The target is a tetratricopeptide repeat protein from Chthonomonas: MDDPSLKPLAQKYAQAEAALKAHPNDANAKKAYVNAAYNYAHTIEYVSDKLEPVIKYRAALLLYRKALAVDPNNAPCEREKDQIEAIYRTMPGGVPQE

The starting binder is an antibody Fv, with a heavy and a light chain: VH: QVQLQQSGAELVKPGASVKISCKASGVTNNFFIINWVKQRPGKGLEWIGQIFLLNGRTNYNGKFKGKATLTADKSSSTAYMQLSSLSSEDSAVYFCARRDIFGKKGKQFYWGQGTSVTVSS VL: DIQMTQTTSSLSASLGDRVTISCRASQDIGYNVNWYQQKPDGTVKLLIYYKNKLDSGVPSRFSGSGSGTDYSLTISNLEQEDIATYFCQQLYGEPYTFGGGTKLEIK

In silico complex, binder last:
Amino acid sequence: MDDPSLKPLAQKYAQAEAALKAHPNDANAKKAYVNAAYNYAHTIEYVSDKLEPVIKYRAALLLYRKALAVDPNNAPCEREKDQIEAIYRTMPGGVPQE
Amino acid sequence: QVQLQQSGAELVKPGASVKISCKASGVTNNFFIINWVKQRPGKGLEWIGQIFLLNGRTNYNGKFKGKATLTADKSSSTAYMQLSSLSSEDSAVYFCARRDIFGKKGKQFYWGQGTSVTVSS
Amino acid sequence: DIQMTQTTSSLSASLGDRVTISCRASQDIGYNVNWYQQKPDGTVKLLIYYKNKLDSGVPSRFSGSGSGTDYSLTISNLEQEDIATYFCQQLYGEPYTFGGGTKLEIK
Repeated sequence: MDDPSLKPLAQKYAQAEAALKAHPNDANAKKAYVNAAYNYAHTIEYVSDKLEPVIKYRAALLLYRKALAVDPNNAPCEREKDQIEAIYRTMPGGVPQE
Repeated sequence: QVQLQQSGAELVKPGASVKISCKASGVTNNFFIINWVKQRPGKGLEWIGQIFLLNGRTNYNGKFKGKATLTADKSSSTAYMQLSSLSSEDSAVYFCARRDIFGKKGKQFYWGQGTSVTVSS
Repeated sequence: DIQMTQTTSSLSASLGDRVTISCRASQDIGYNVNWYQQKPDGTVKLLIYYKNKLDSGVPSRFSGSGSGTDYSLTISNLEQEDIATYFCQQLYGEPYTFGGGTKLEIK
């Protein structure tokens, strides 16, 4: 995960995660967390060209799942999760578990 | 090489429907999304929607719901767009554009050559 | 919907010039911007993806940049083959909207 464009997103994600942990029922903290997780996962998925797809798509899938645990109706995260899982279902190892 | 081949130009009457195709060649899997884009003369580009070839899942620009219907045949790696209830505003060039998923590279688009649809007045 | 605005609809420049084409997003879209070239024959090609990454086979005289919601495509050392219309597109959120295009002509 050593793409210069990832560092700011990882930092923003860590900040949003900490804020949500401190205020787990705060709507703004939830929204910031979901947005930060989406942007980080999306950048891992589509920007990094130095990692093998199996590695980076597994990392992105985890982040989309975490966002959906906070906001189950987030359409962009659900779409990305569905796409990645559909691909993993065609593989011998199946859909990664946490 | 051209990796997307679209069907030929269409001349159709108002009120009719048309179905245009977009065939992906040189693929070994269906880990890609076909986007559809409208270009009217003297107008910009409008995103119509997309279809994931692997499972047929679609997403539409709300402006085109009820106008465009996206389908796919994954055995031939071909996507289709049907336009219904045609009017003069539907006269345009329609492009398909392929975006690969689960690839090493990012959000890249490979465009088809375009299909001209002309609705006779 | 996220709007992408290219305020310059046409631009004239001389061979060898450095040209900058601008695009503004109506909200924060991060790096989620592509640039396309449409030749006079209608052919569309990707030039730049993810704000500043050059697609394979695109000459290095093309570059992309951006700050805030403002994005730019720069063509250094303009060549005859660069006569085209240039579009930006946001890929942050559906619908994936395009800028209105900037037609580049050579004097």

The site is mostly helical. The heavy chain covers a hydrophobic patch around target Ile87 and reaches the loop carrying Asp49 and Glu52, while the light chain meets target His42, Thr43, Val47 and Arg79. Numbering runs sequentially along each chain.

All structures and binding effects here come from a prediction model, not from laboratory tests. Each round is compared with the reference, the best design so far.

Q: What happens with heavy L54V?

A: The variant is expected to be a much weaker binder, and the starting design remains the reference. Leu54, in CDR-H2, rests on target Ala86, Ile87 and Thr90. With valine, no reliable complex emerges, perhaps because the shorter side chain cannot fit that surface as leucine does.

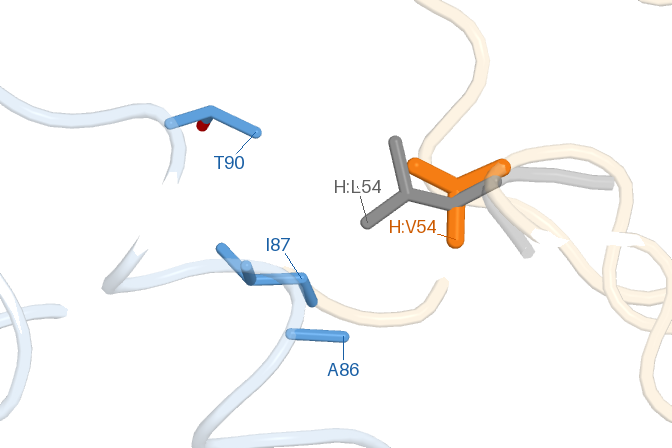
Heavy L54V laid onto the earlier pose near target Ala86, Ile87 and Thr90, with the old side chain gray, the new one orange and target residues blue. In every panel, a dashed line is a polar contact in that particular model; the text follows the consensus of the predictions, so the two can differ.

Q: How do heavy F52H and F102Y fare together?

A: A weaker binder is expected, so both are dropped. In CDR-H2, His52 keeps phenylalanine's contact with target Gln83 but loses Ile87. In CDR-H3, Phe102 nestles among target Pro53, Val54, Tyr57, Ile87, Tyr88 and Met91. Tyrosine gives up Val54, Tyr88 and a backbone hydrogen bond to Tyr57. More polar rings may suit this greasy surface poorly, though neither swap is isolated.

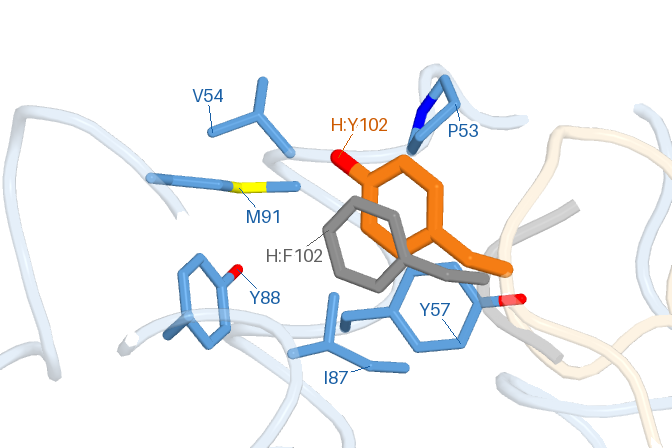
Heavy F102Y among target Pro53, Val54, Tyr57, Ile87, Tyr88 and Met91.

Q: What about heavy N55D with F102M?

A: This pair is expected to make a weaker binder and is set aside. Met102 holds target Tyr57, Ile87 and Tyr88 but loses Pro53, Val54 and Met91, suggesting that it fills the pocket less well than a ring. Position 55, in CDR-H2, only grazes the target either way. Nearby heavy Arg57 also loses its salt bridges to target Glu78 and Asp82.

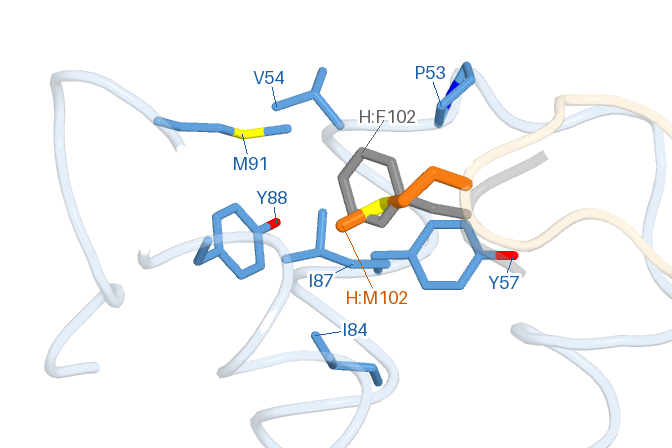
Heavy F102M with target Pro53, Val54, Tyr57, Ile87, Tyr88 and Met91.

Q: What follows from heavy F52Y plus light Y50H?

A: The expectation is a far weaker binder, and the reference stands. Heavy Phe52 lies against target Gln83 and Ile87. Light Tyr50, in CDR-L2, hydrogen-bonds to target Thr43 and leans on Val47. The variant cannot be placed with confidence, so either the added hydroxyl or the smaller ring could be responsible.

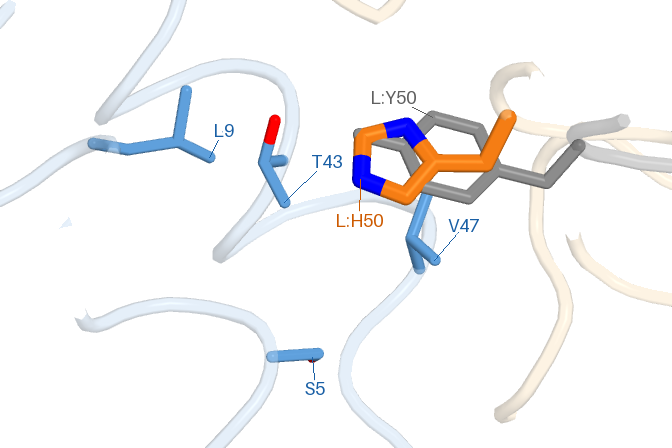
Light Y50H near target Thr43 and Val47.

Q: And heavy L54I?

A: It is expected to be a much weaker binder and is not kept. Leucine's packing on target Ala86, Ile87 and Thr90 gives way to an uncertain pose. Isoleucine matches leucine in size but, like valine, branches next to the backbone, so shape seems to matter here beyond hydrophobicity.

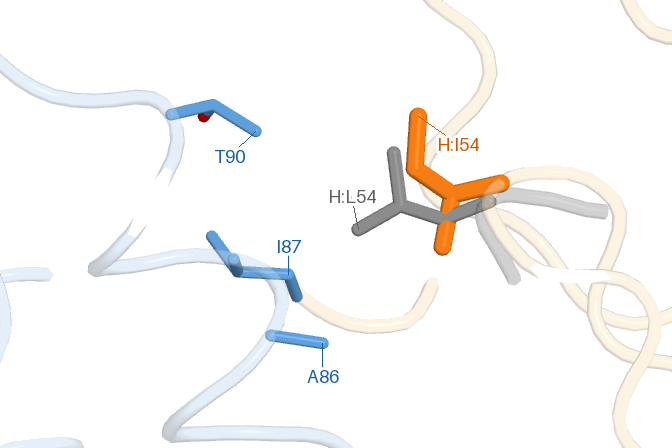
Heavy L54I laid onto the earlier pose beside target Ala86, Ile87 and Thr90.

Q: What comes of heavy K104Y with light Y50K?

A: A far weaker binder is expected, and both are discarded. Heavy Lys104, in CDR-H3, touches target Asp49 and forms a salt bridge with Glu52, which tyrosine cannot do. Light Lys50 replaces the ring on target Thr43 and Val47 with a flexible, charged chain. With no trustworthy pose, the effects cannot be separated.

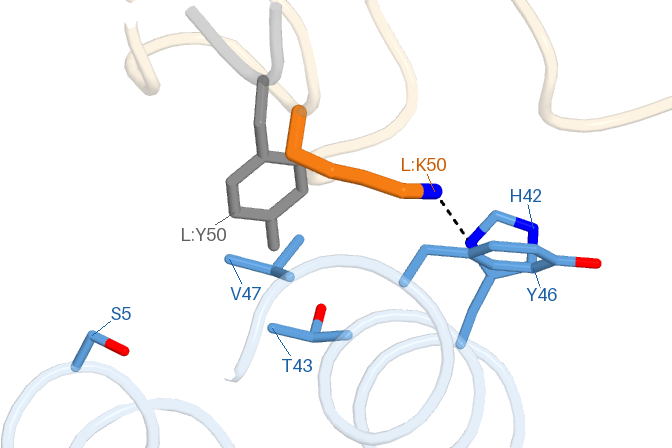
Light Y50K near target His42, Thr43, Tyr46 and Val47.

Q: How does heavy F31D do?

A: The design is expected to be a much weaker binder, leaving the reference unchanged. Phe31, in CDR-H1, packs against target Ile87, whereas the aspartate variant finds no dependable placement. A small, charged side chain is probably a poor cover for this hydrophobic spot.

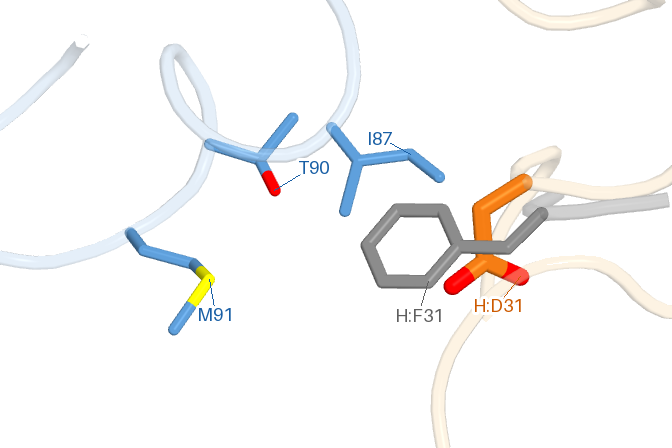
Heavy F31D beside target Ile87, Thr90 and Met91.

Q: What if heavy F31P and L54Y are combined?

A: Together they are expected to give a far weaker binder, and neither stays. Both original side chains touch target Ile87, and the modelled complex becomes unreliable without them. Proline removes a ring's reach and constrains the backbone, while tyrosine may be too bulky for leucine's place. Either could suffice.

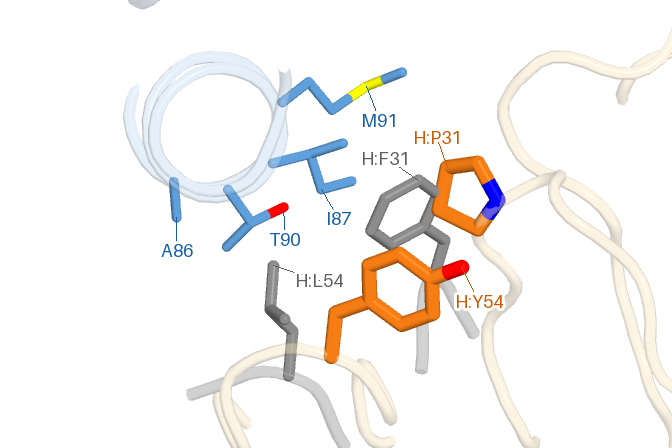
Heavy L54Y and F31P near target Ala86, Ile87, Thr90 and Met91.

Q: What does heavy N59K do?

A: A much weaker binder is expected, so asparagine remains. Asn59, in CDR-H2, only brushes target Arg79, yet lysine leaves the pose uncertain. Repulsion between positive charges is plausible, but so faint a contact does not explain the size of the effect.

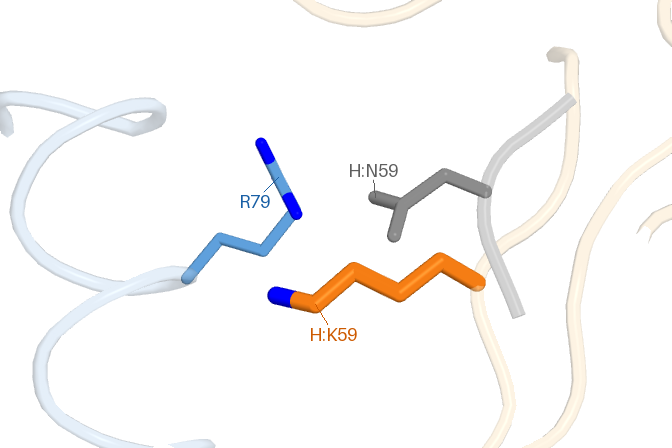
Heavy N59K near target Arg79.

Q: How does light G30L turn out?

A: This design is expected to be a stronger binder and becomes the reference. Gly30, in CDR-L1, makes no lasting contact, whereas leucine lies against target Asn35, Tyr38 and Asn39. Covering this stretch of helix probably accounts for the gain. Heavy Lys107 also picks up a salt bridge to target Glu80.

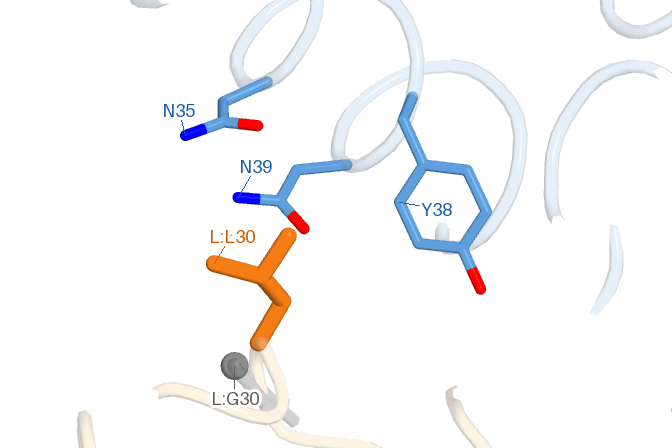
Light G30L with target Asn35, Tyr38 and Asn39, the old binder laid onto the new pose.

Q: What is the effect of heavy I101L with light E94L?

A: A stronger binder is expected, and both join light Leu30 in the reference. Heavy Leu101, in CDR-H3, touches target Gln83 and Ile87 just as isoleucine does. Light Glu94, in CDR-L3, starts out salt-bridged to target Arg79 but by now only skims it. Leucine packs against that arginine, perhaps along its hydrocarbon stem. The credit cannot be divided between the swaps.

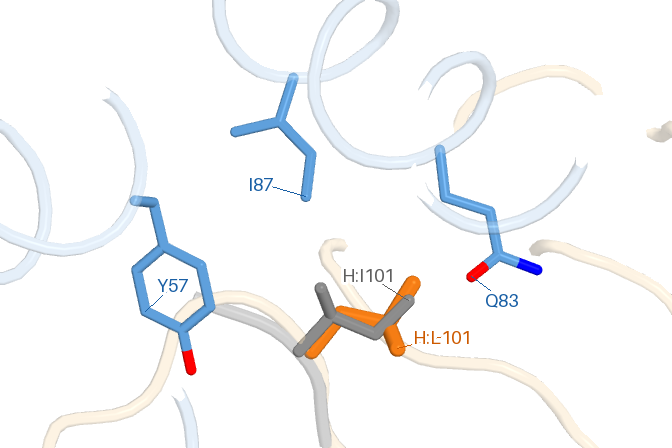
Heavy I101L with target Tyr57, Gln83 and Ile87.

Q: What about heavy G103T and light N32D?

A: The pair is expected to yield a stronger binder, and both are carried forward. Light Asp32, in CDR-L1, keeps asparagine's hydrogen bond to target Tyr38 and adds a hydrogen bond and packing with His42, for which a carboxylate is a natural partner. Heavy Thr103, in CDR-H3, retains the backbone bond to target Lys56 but loses the one to Tyr57. Light Tyr50 also loses its bond to target Thr43. The contacts point toward aspartate, but neither swap is tested alone.

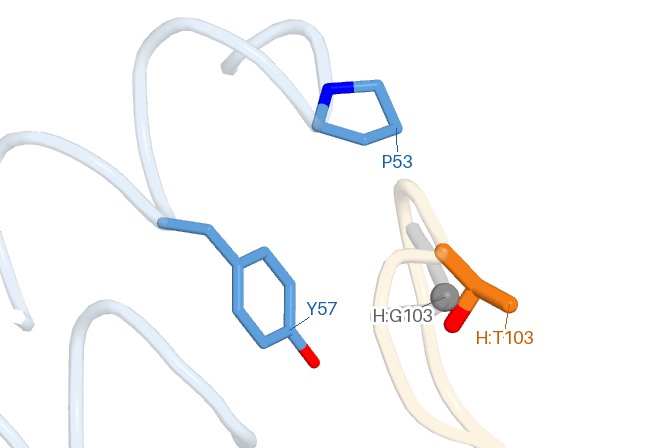
Heavy G103T beside target Pro53 and Tyr57.

Q: How do heavy L54Q and F102L fare?

A: They are expected to produce a much weaker binder, so the reference holds. Gln54 keeps target Thr90 but loses Ala86 and Ile87. Leu102 merely grazes target Pro53, vacating the pocket that phenylalanine fills. Both swaps reduce cover around target Ile87, which probably explains the decline.

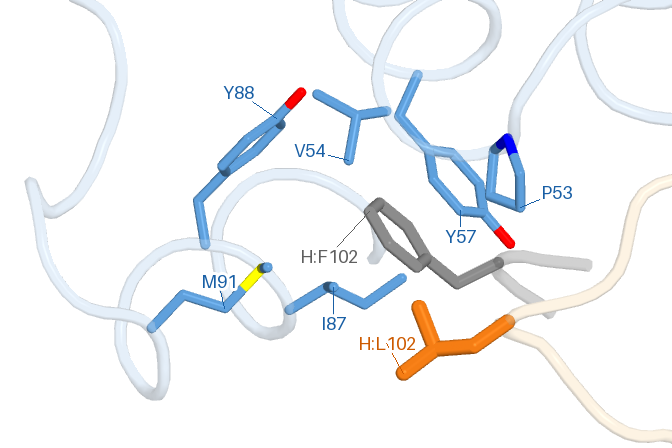
Heavy F102L with target Pro53, Val54, Tyr57, Ile87, Tyr88 and Met91.

Q: What happens with light L91T and L94E?

A: The variant is expected to be about as strong a binder as the reference, which is retained. Position 91, in CDR-L3, has only glancing contacts with either side chain. Glu94 trades leucine's packing on target Arg79 for a faint touch, and light Asp32 loses its hydrogen bond to target His42. Unless threonine compensates, neither contact seems essential.

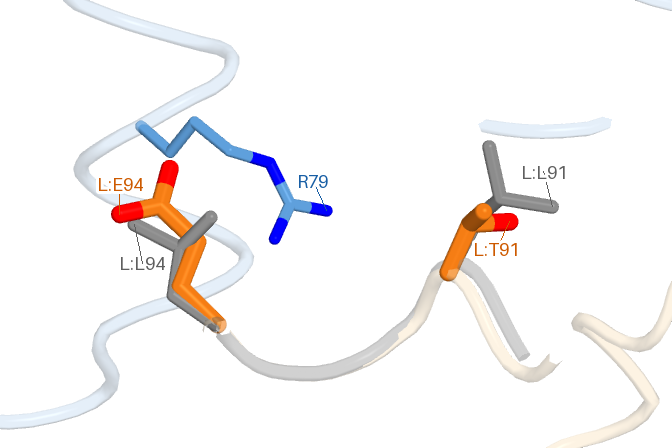
Light L94E and L91T near target Arg79.

Q: What do heavy Q108G and light L30F bring?

A: A far weaker binder is expected, and neither swap is adopted. Heavy Gln108, in CDR-H3, rests on target Tyr46, and light Leu30 on target Asn35 and Tyr38. Neither replacement keeps a steady contact, and light Asp32, Tyr50 and Tyr92 lose hydrogen bonds. The ring may be too large, or glycine may loosen its loop.

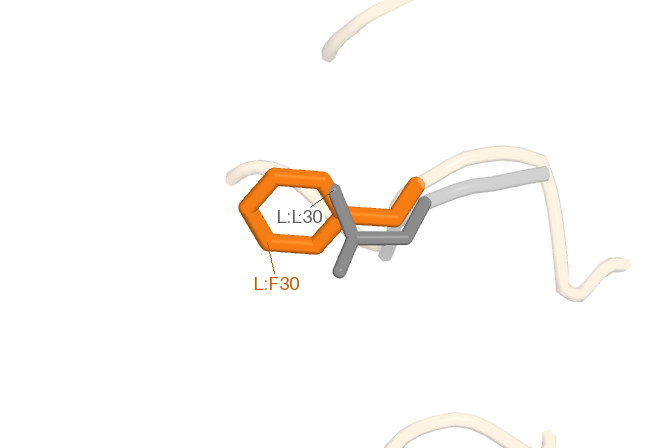
Light L30F, with the old binder laid onto the new pose and no target residues drawn.

The best design overall carries heavy I101L and G103T with light G30L, N32D and E94L. It has a confidently modelled interface and is expected to be a much stronger binder than the starting design.

Its sequence is: VH: QVQLQQSGAELVKPGASVKISCKASGVTNNFFIINWVKQRPGKGLEWIGQIFLLNGRTNYNGKFKGKATLTADKSSSTAYMQLSSLSSEDSAVYFCARRDLFTKKGKQFYWGQGTSVTVSS VL: DIQMTQTTSSLSASLGDRVTISCRASQDILYDVNWYQQKPDGTVKLLIYYKNKLDSGVPSRFSGSGSGTDYSLTISNLEQEDIATYFCQQLYGLPYTFGGGTKLEIK

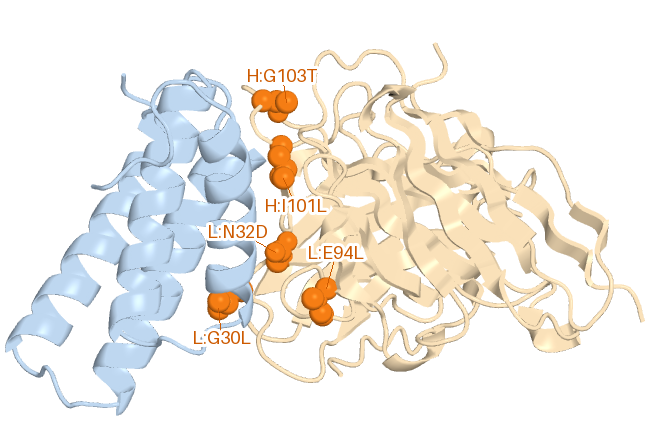
The whole final complex, with the target pale blue, the binder pale orange and side chains that differ from the start as orange spheres.

Q: What does this target want from a binder?

A: The predictions favor close hydrophobic cover around target Ile87, supplied by heavy Phe31, Phe52, Leu54, Leu101 and Phe102. Heavy 54 appears to need leucine's particular shape, and every design replacing the pocket-filling Phe102 is expected to be weaker, though always alongside another swap. At the acidic loop, heavy Lys104 offers a positive charge to target Glu52.

On the light chain, the predictions favor leucine at 30 against target Asn35 and Tyr38, a hydrogen-bonding residue such as aspartate at 32 facing target Tyr38 and His42, and tyrosine at 50 over target Val47. Light 91 and 94 seem more tolerant.

They argue against valine or isoleucine at heavy 54, aspartate at heavy 31 and lysine at heavy 59. Less certainly, because the evidence comes from paired swaps, they also disfavor polar rings at heavy 52, glycine at heavy 108 and phenylalanine at light 30.